Researcher: The target is the middle component of a three-component ABC system from Campylobacterales, with this sequence: MNDTYNNIGISIVGFLSIIRFFDEIEYSKSLLINPILLHNKTVTYLKSRTTKPKGIEDLITSKIELFFDFNKRYYSFLELSINTIIIAQKMNFITLQNSKIIPIKEQIDKFDFSNESLGTRAINIIQASEKLSVLLKQENTDSLYFTLRIEI

The starting binder is this nanobody: QVQLVETGGGLVQAGGSLRLSCAASGSLARIVAMGWFRQAPGKEREFVATIFWVGGDTYYADSVKGRFTISRDNGKNMVYLQMHSLKPEDTAIYYCAAAYRFDSVSPSEYRYWGQGTQVTVSS

Modelled complex:
Amino acid sequence: MNDTYNNIGISIVGFLSIIRFFDEIEYSKSLLINPILLHNKTVTYLKSRTTKPKGIEDLITSKIELFFDFNKRYYSFLELSINTIIIAQKMNFITLQNSKIIPIKEQIDKFDFSNESLGTRAINIIQASEKLSVLLKQENTDSLYFTLRIEI
Amino acid sequence: QVQLVETGGGLVQAGGSLRLSCAASGSLARIVAMGWFRQAPGKEREFVATIFWVGGDTYYADSVKGRFTISRDNGKNMVYLQMHSLKPEDTAIYYCAAAYRFDSVSPSEYRYWGQGTQVTVSS
């Protein structure tokens, strides 16, 4: 068992830590957050200051072992991801419009991402989040799904 | 918008110590790192130290390792640069800066800057 359960609390932290960098994000693109950020080995790699992947494909080819059987991992997180979006909406962090998630910046700005009491796993996820946000912005959703070999 | 205000600069004898402070305010949710840069007359702005905003990992220029310590207070938006064993070549304007990007040693990676504080080290 990993150091922590994949629960709604850690998933909300991961979700908010990514969407804070977006003006809007497609709903389907946001479903990629959990299978990447709630994978401890991937977070450990991404949070390193010297890790500078140029894109999702570069990340995959540099660390193929982190993406082994990613399609299965994507689907194993799908329910948690959907529930996270529902709760984030009910907590007034986002609105949904035309299949896009729109962050409510004023509310997200009140979340203290530097709060050490969030725990070590949350800290690691937050430290990796900027790099993942850059990677997610570089490609459209369909291209990301293709590159990650996710079967719809 | 992020606003950064440096304090603590001044005149100090070689071998002495000085502590710089940087107060950050505004929309801080996107900040990934904060750092100190310096610029001596006639030279380009150079990296001094950076601290990762979450978790507190630190990085230093080789010229200041072992002499300078960057730190951040818990729960406050303050960053400090403790300088020891100061040399005349440390004389410069010191700038506090904040970055949205993880690679935080180049001035071009920093989006927000303070106005700077003068540090003068006399021989």

How does it sit?

Modeller: All structures and binding effects here are computed, not measured experimentally. Numbering runs sequentially along each chain rather than following an antibody scheme.

All three binding loops take part. In CDR1, Ala29 and Arg30 hydrogen-bond to the target's Arg20, while Val32 rests against its Phe21 and Glu130. In CDR2, Phe52 and Val54 meet the target helix carrying Gln127, and Tyr59 leans on target Arg49. In CDR3, Phe102 also meets that arginine, and Asp103 forms salt bridges with it and target Lys52.

Researcher: What happens in the trial of R30D+G56S?

Modeller: Computed binding goes down sharply. Binder Arg30 normally hydrogen-bonds to the backbone of target Arg20 and lies against its neighbour Phe21. Aspartate is shorter and lacks a side-chain donor, which may matter, but binder Gly56, grazing target Gln127, changes too. The variant has no reliable pose, so its contacts are unknown.

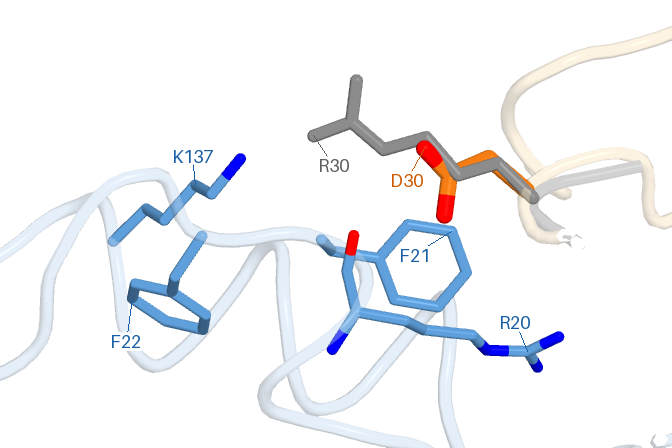
R30D overlaid on the earlier pose near target Arg20, Phe21 and Lys137, with the old side chain gray, the new orange and target residues blue. In every panel, a dashed line is a polar contact in that particular model; the text goes by what most predictions agree on, which may be fewer bonds.

Researcher: And A29V+R30Y+Y59N?

Modeller: It sends computed binding far down, and the binder cannot be placed with confidence. Valine adds branching where Ala29 fits against target Asp109 and Phe113, while asparagine removes the ring resting on target Arg49. Either could hurt, as could losing binder Arg30.

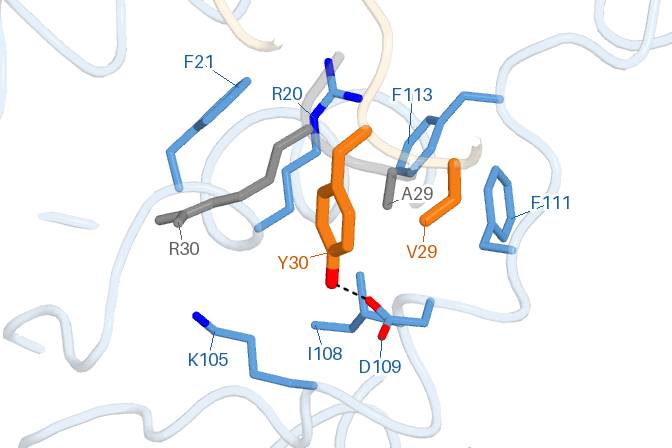
A29V+R30Y beside target Arg20, Phe21, Asp109 and Phe113.

Researcher: What about S27D+Y100F?

Modeller: Computed binding falls steeply, with no dependable pose. Binder Ser27 brushes target Asp109, so aspartate there might be repelled. Binder Tyr100 only skims target Phe21 and Glu130, and loses just a hydroxyl. Such light contacts do not readily explain so large a drop.

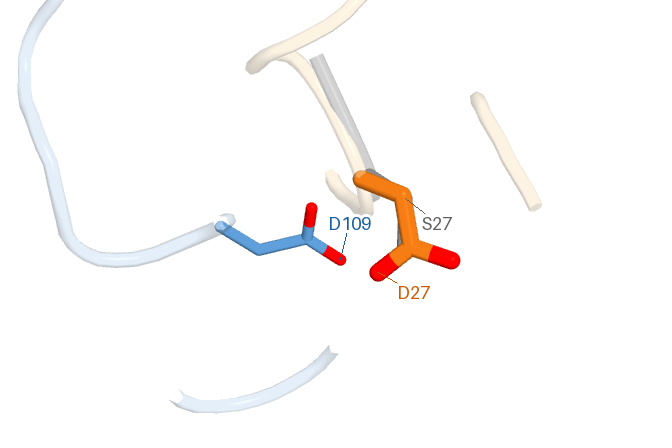
S27D beside target Asp109.

Researcher: How does F102L+D103N fare?

Modeller: Computed binding goes a long way down. Binder Phe102 lies against target Ser48, Arg49 and Lys131, and leucine lacks its flat aromatic face. Asparagine removes the charge behind Asp103's salt bridges. The new arrangement is uncertain, and neither replacement can be blamed separately.

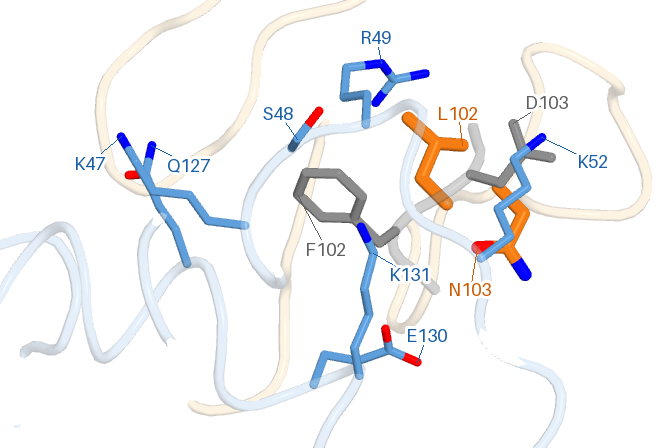
F102L+D103N with target Ser48, Arg49, Lys52 and Lys131.

Researcher: What does A29I+R30Y do?

Modeller: Computed binding drops heavily, leaving no trustworthy pose. Isoleucine may crowd the spot where the binder's backbone bonds to target Arg20, and a rigid tyrosine may be unable to copy the flexible reach of binder Arg30.

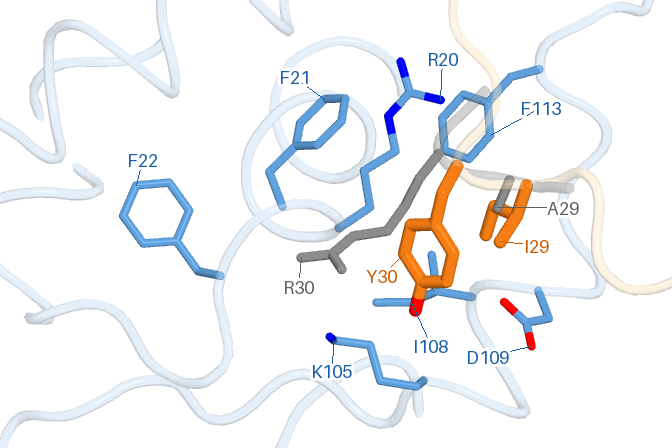
A29I+R30Y near target Arg20, Phe21, Asp109 and Phe113.

Researcher: And G55I+Y100L+R101H?

Modeller: Down goes computed binding, by a wide margin. All three original residues touch the target only lightly, and the variant's placement is unresolved, so contacts explain little. Binder Gly55, near target Ile123 and Gln127, may allow a turn that isoleucine resists.

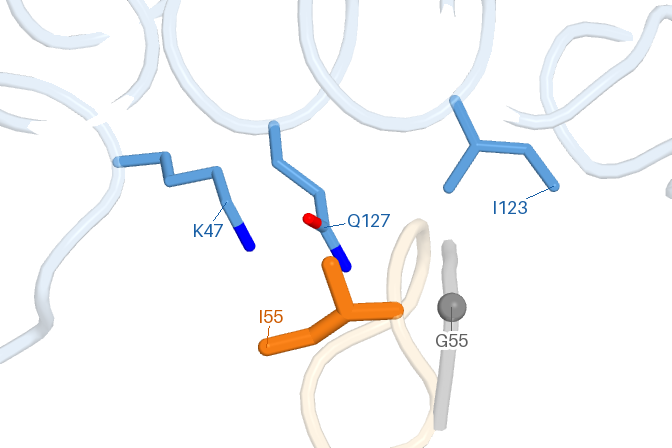
G55I overlaid on the earlier pose near target Lys47, Ile123 and Gln127.

Researcher: What comes of S27G+R30E+D103N?

Modeller: Computed binding is much lower, without a clear pose. Glutamate cannot donate binder Arg30's hydrogen bond to the target backbone, glycine may loosen CDR1, and asparagine gives up the charge facing target Arg49 and Lys52. Their effects cannot be separated.

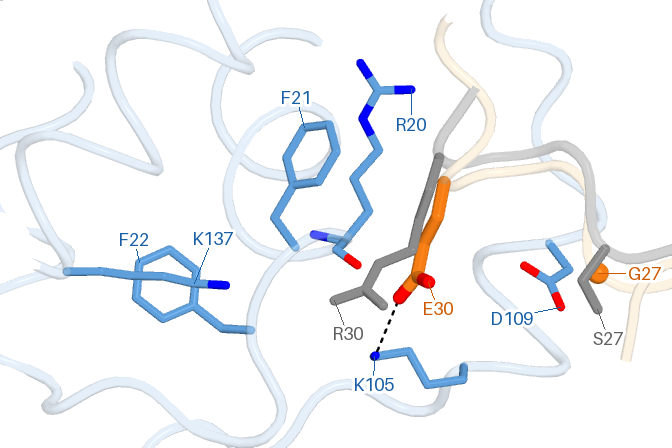
S27G+R30E with target Arg20, Phe21, Asp109 and Lys137.

Researcher: How about Y100N+D103Y?

Modeller: Computed binding goes down. A bulky neutral ring replaces the carboxylate paired with target Arg49 and Lys52, while the binder loses the ring skimming target Phe21. The pose is too uncertain to show what either new side chain touches.

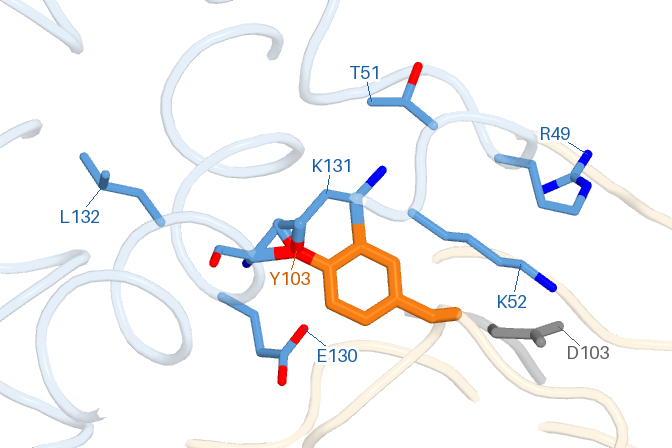
D103Y near target Arg49, Lys52 and Lys131.

Researcher: And R30F+Y100F?

Modeller: This pair takes computed binding sharply down, with no reliable placement. Phenylalanine at binder position 30 could in principle stack on target Phe21, but its ring cannot supply arginine's hydrogen bond. Losing the binder's Tyr100 hydroxyl may also contribute.

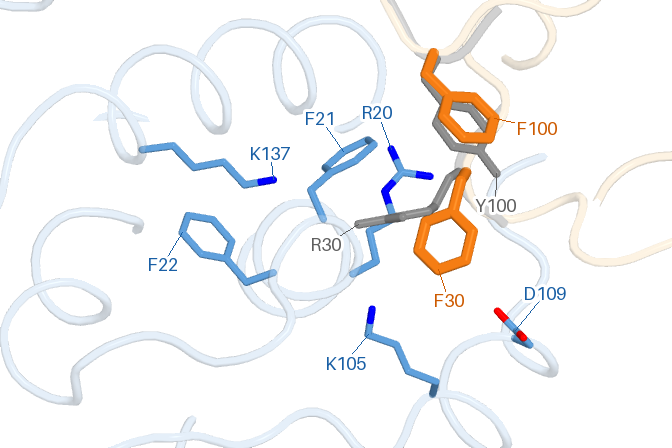
R30F+Y100F with target Arg20, Phe21 and Phe22.

Researcher: What follows from V54I+Y100R+F102P?

Modeller: A large fall in computed binding, and no settled pose. Binder Val54 nestles among target Ser114, Ile123, Ile126 and Gln127, where extra bulk may fit poorly. Proline removes Phe102's ring and constrains a backbone that hydrogen-bonds to target Glu130, while arginine adds charge to the same binder loop.

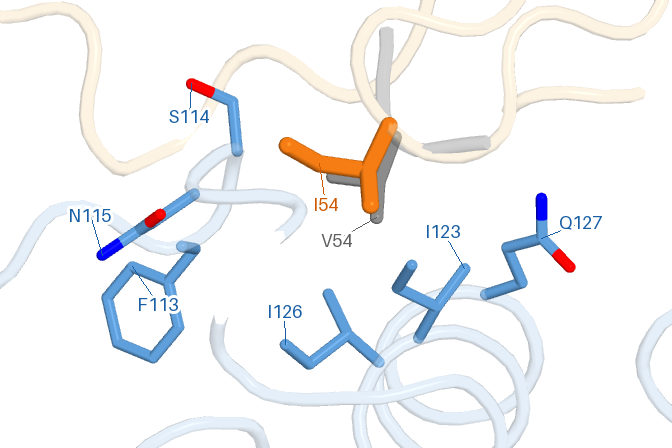
V54I overlaid on the earlier pose among target Ser114, Ile123, Ile126 and Gln127.

Researcher: What about G55L+F102Q+D103Q?

Modeller: Computed binding goes far down. The glutamines offer neither a ring nor a negative charge to target Arg49, and leucine may strain the CDR2 turn. These remain inferences, since the variant's position is undetermined.

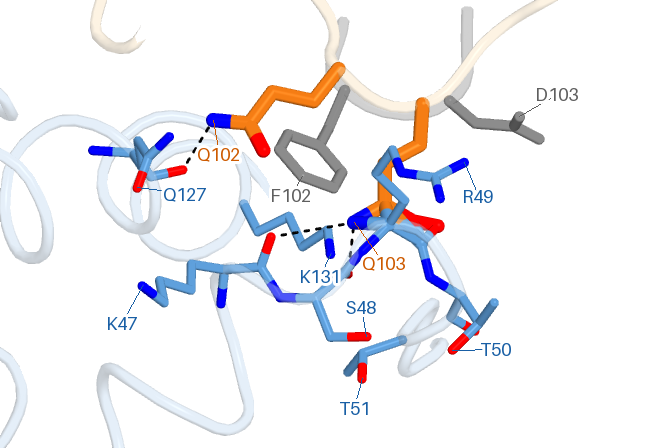
F102Q+D103Q near target Ser48, Arg49 and Lys131.

Researcher: And F52R+D103N?

Modeller: Computed binding goes up strongly. Like the phenylalanine before it, binder Arg52 lies against target Gln127, but it also hydrogen-bonds to the backbone of target Lys47. Arginine plausibly suits this spot by combining a long stem for packing with a donor tip. Binder Asn103 still touches target Arg49 and Lys52, without the salt bridges. Both replacements carry forward as the current lead.

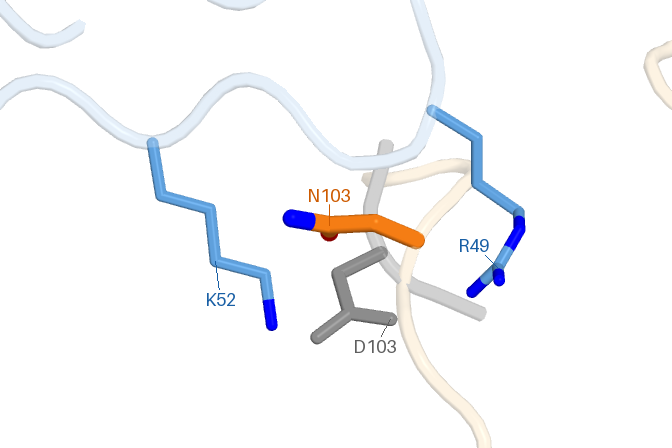
D103N beside target Arg49 and Lys52.

Researcher: What does I31S+R52K do to that lead?

Modeller: It brings computed binding steeply down. Binder Lys52 only grazes target Lys47 and Gln127, losing the hydrogen bond, which suggests positive charge alone is insufficient. Binder Ser31 loses isoleucine's faint touch on target Arg20.

Elsewhere, binder Arg30 lets go of target Arg20 and Phe21, and Val54 leaves target Phe113. New contacts from binder Ser27, Val54 and Gly55 to target Asp109, Gln127 and Glu116, respectively, apparently do not compensate.

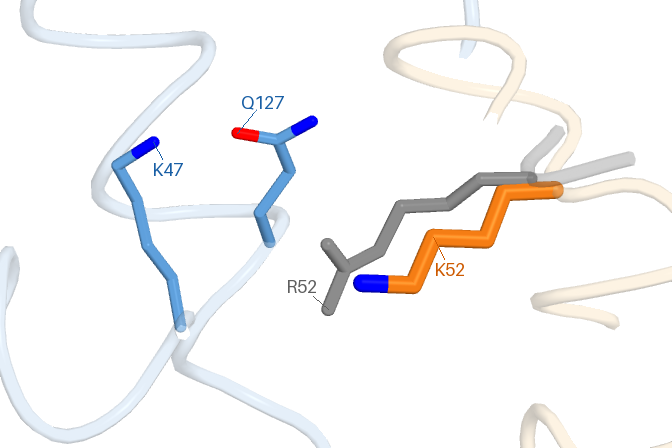
R52K beside target Lys47 and Gln127.

Researcher: How does R30L+W53Y fare?

Modeller: Computed binding drops greatly, with no credible pose. In the current lead, binder Arg30 has a salt bridge to target Asp23 as well as its earlier hydrogen bond and packing. Leucine could offer only the packing. Binder Trp53 hardly meets target Ser114, though it might support its own loop.

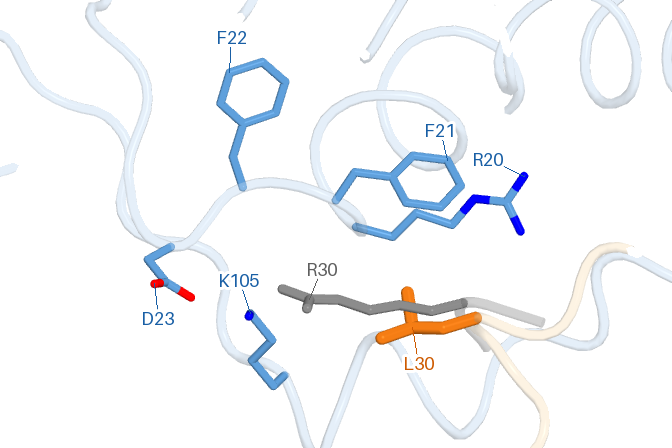
R30L with target Arg20, Phe21, Asp23 and Lys105.

Researcher: And R52W+V54M?

Modeller: Computed binding goes down markedly. Binder Trp52 stays against target Gln127 but loses the bond to target Lys47. Binder Met54 keeps most of valine's contacts, trading target Phe113 for Asn115 and Glu116. Farther away, binder Arg30 loses target Phe21 and Asp23, and Asn103 loses target Arg49, so the bulkier pair may shift the whole binder.

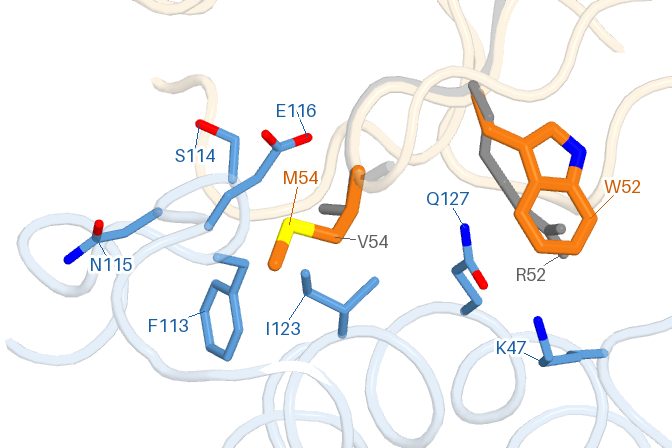
R52W+V54M among target Lys47, Phe113, Glu116, Ile123 and Gln127.

Researcher: What happens with Y100R+N103D+P107A?

Modeller: Computed binding is essentially unchanged, and the current lead stays. Binder Asp103 rests against target Arg49 and Lys52 as asparagine does, without regaining the salt bridges. Binder Arg100 loses tyrosine's marginal contacts, and position 107 makes no lasting contact either way. These positions seem tolerant here, unless their effects cancel.

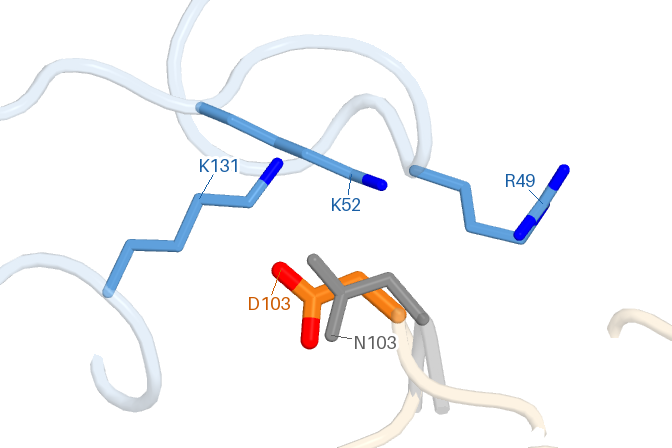
N103D near target Arg49, Lys52 and Lys131.

Researcher: What about R52D+V54W+R101N?

Modeller: Computed binding plunges, and no pose is dependable. Aspartate cannot donate Arg52's hydrogen bond to target Lys47, and tryptophan probably overfills valine's site beside target Ile123 and Ile126. Asparagine also removes the charge that lets binder Arg101 pair with target Glu130 in the current lead.

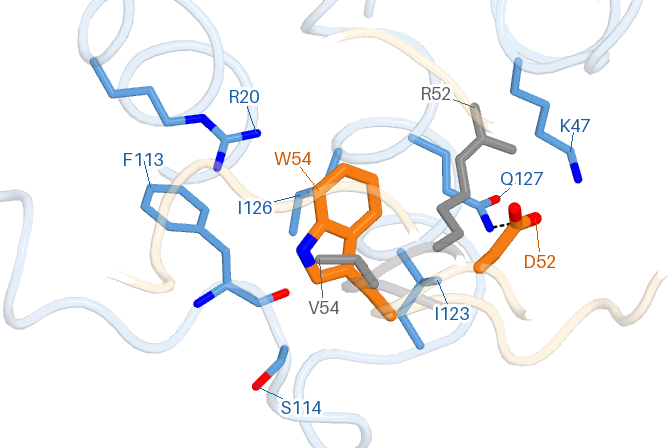
R52D+V54W among target Lys47, Phe113, Ile123, Ile126 and Gln127.

Researcher: And F102W+N103D+V105T?

Modeller: Computed binding goes up, and all three replacements join the current lead. Binder Trp102 keeps phenylalanine's contact with target Arg49, perhaps giving its charged group a broader aromatic face. Binder Asp103 stays against target Arg49 and Lys52, and Thr105 brushes that arginine, where valine has no stable contact. Binder Arg52 also gains a salt bridge to target Glu130. No single replacement can take the credit.

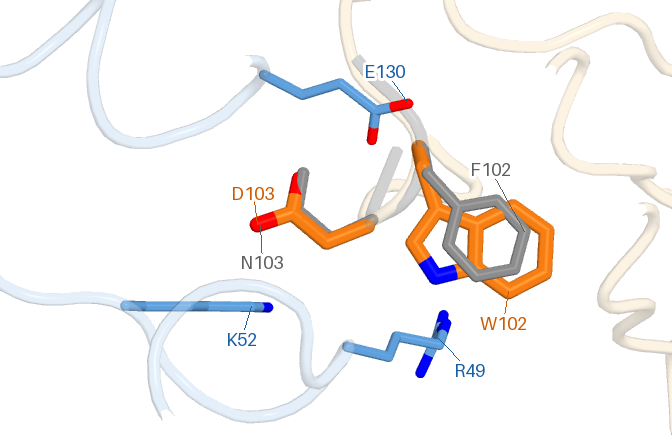
F102W+N103D with target Arg49, Lys52 and Glu130.

Researcher: Which design is best overall?

Modeller: That one, with computed binding far above the start. Position 103 is back to aspartate, so the net change is F52R+F102W+V105T.

Its sequence is: QVQLVETGGGLVQAGGSLRLSCAASGSLARIVAMGWFRQAPGKEREFVATIRWVGGDTYYADSVKGRFTISRDNGKNMVYLQMHSLKPEDTAIYYCAAAYRWDSTSPSEYRYWGQGTQVTVSS

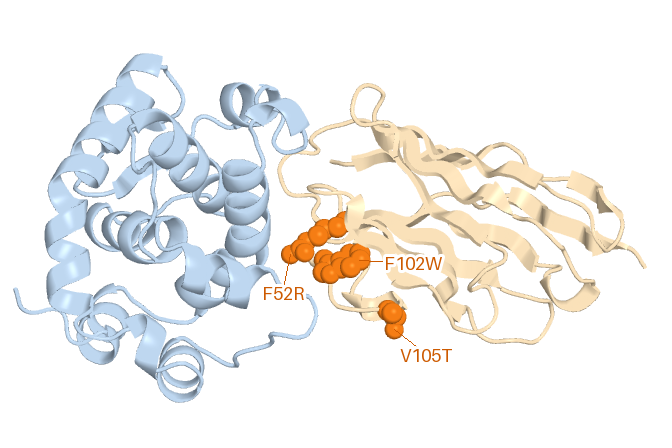
The final complex, with the target pale blue, the binder pale orange and the F52R+F102W+V105T side chains as orange spheres.

Researcher: What does this target want from a binder?

Modeller: The predictions favor two binder arginines that both pack and make polar bonds. Arg30 engages the target's Arg20 backbone, Phe21 and Asp23, despite the like charge of nearby Lys105. Arg52 reaches the target's Lys47 and Gln127 backbones and pairs with its Glu130.

They also favor compact side chains: Ala29 against target Asp109, and Val54 in the hydrophobic patch of target Phe113, Ile123 and Ile126. Target Arg49 is met by aromatic rings, binder Tyr59 and Trp102. Beside them, either aspartate or asparagine appears acceptable at 103 once Arg52 is present.

Every trial combines replacements, so the warnings are inferences. The predictions argue against acidic or hydrophobic substitutes for either arginine, lysine at 52, extra bulk at 29, 54 or 55, and losing the aromatic ring at 102.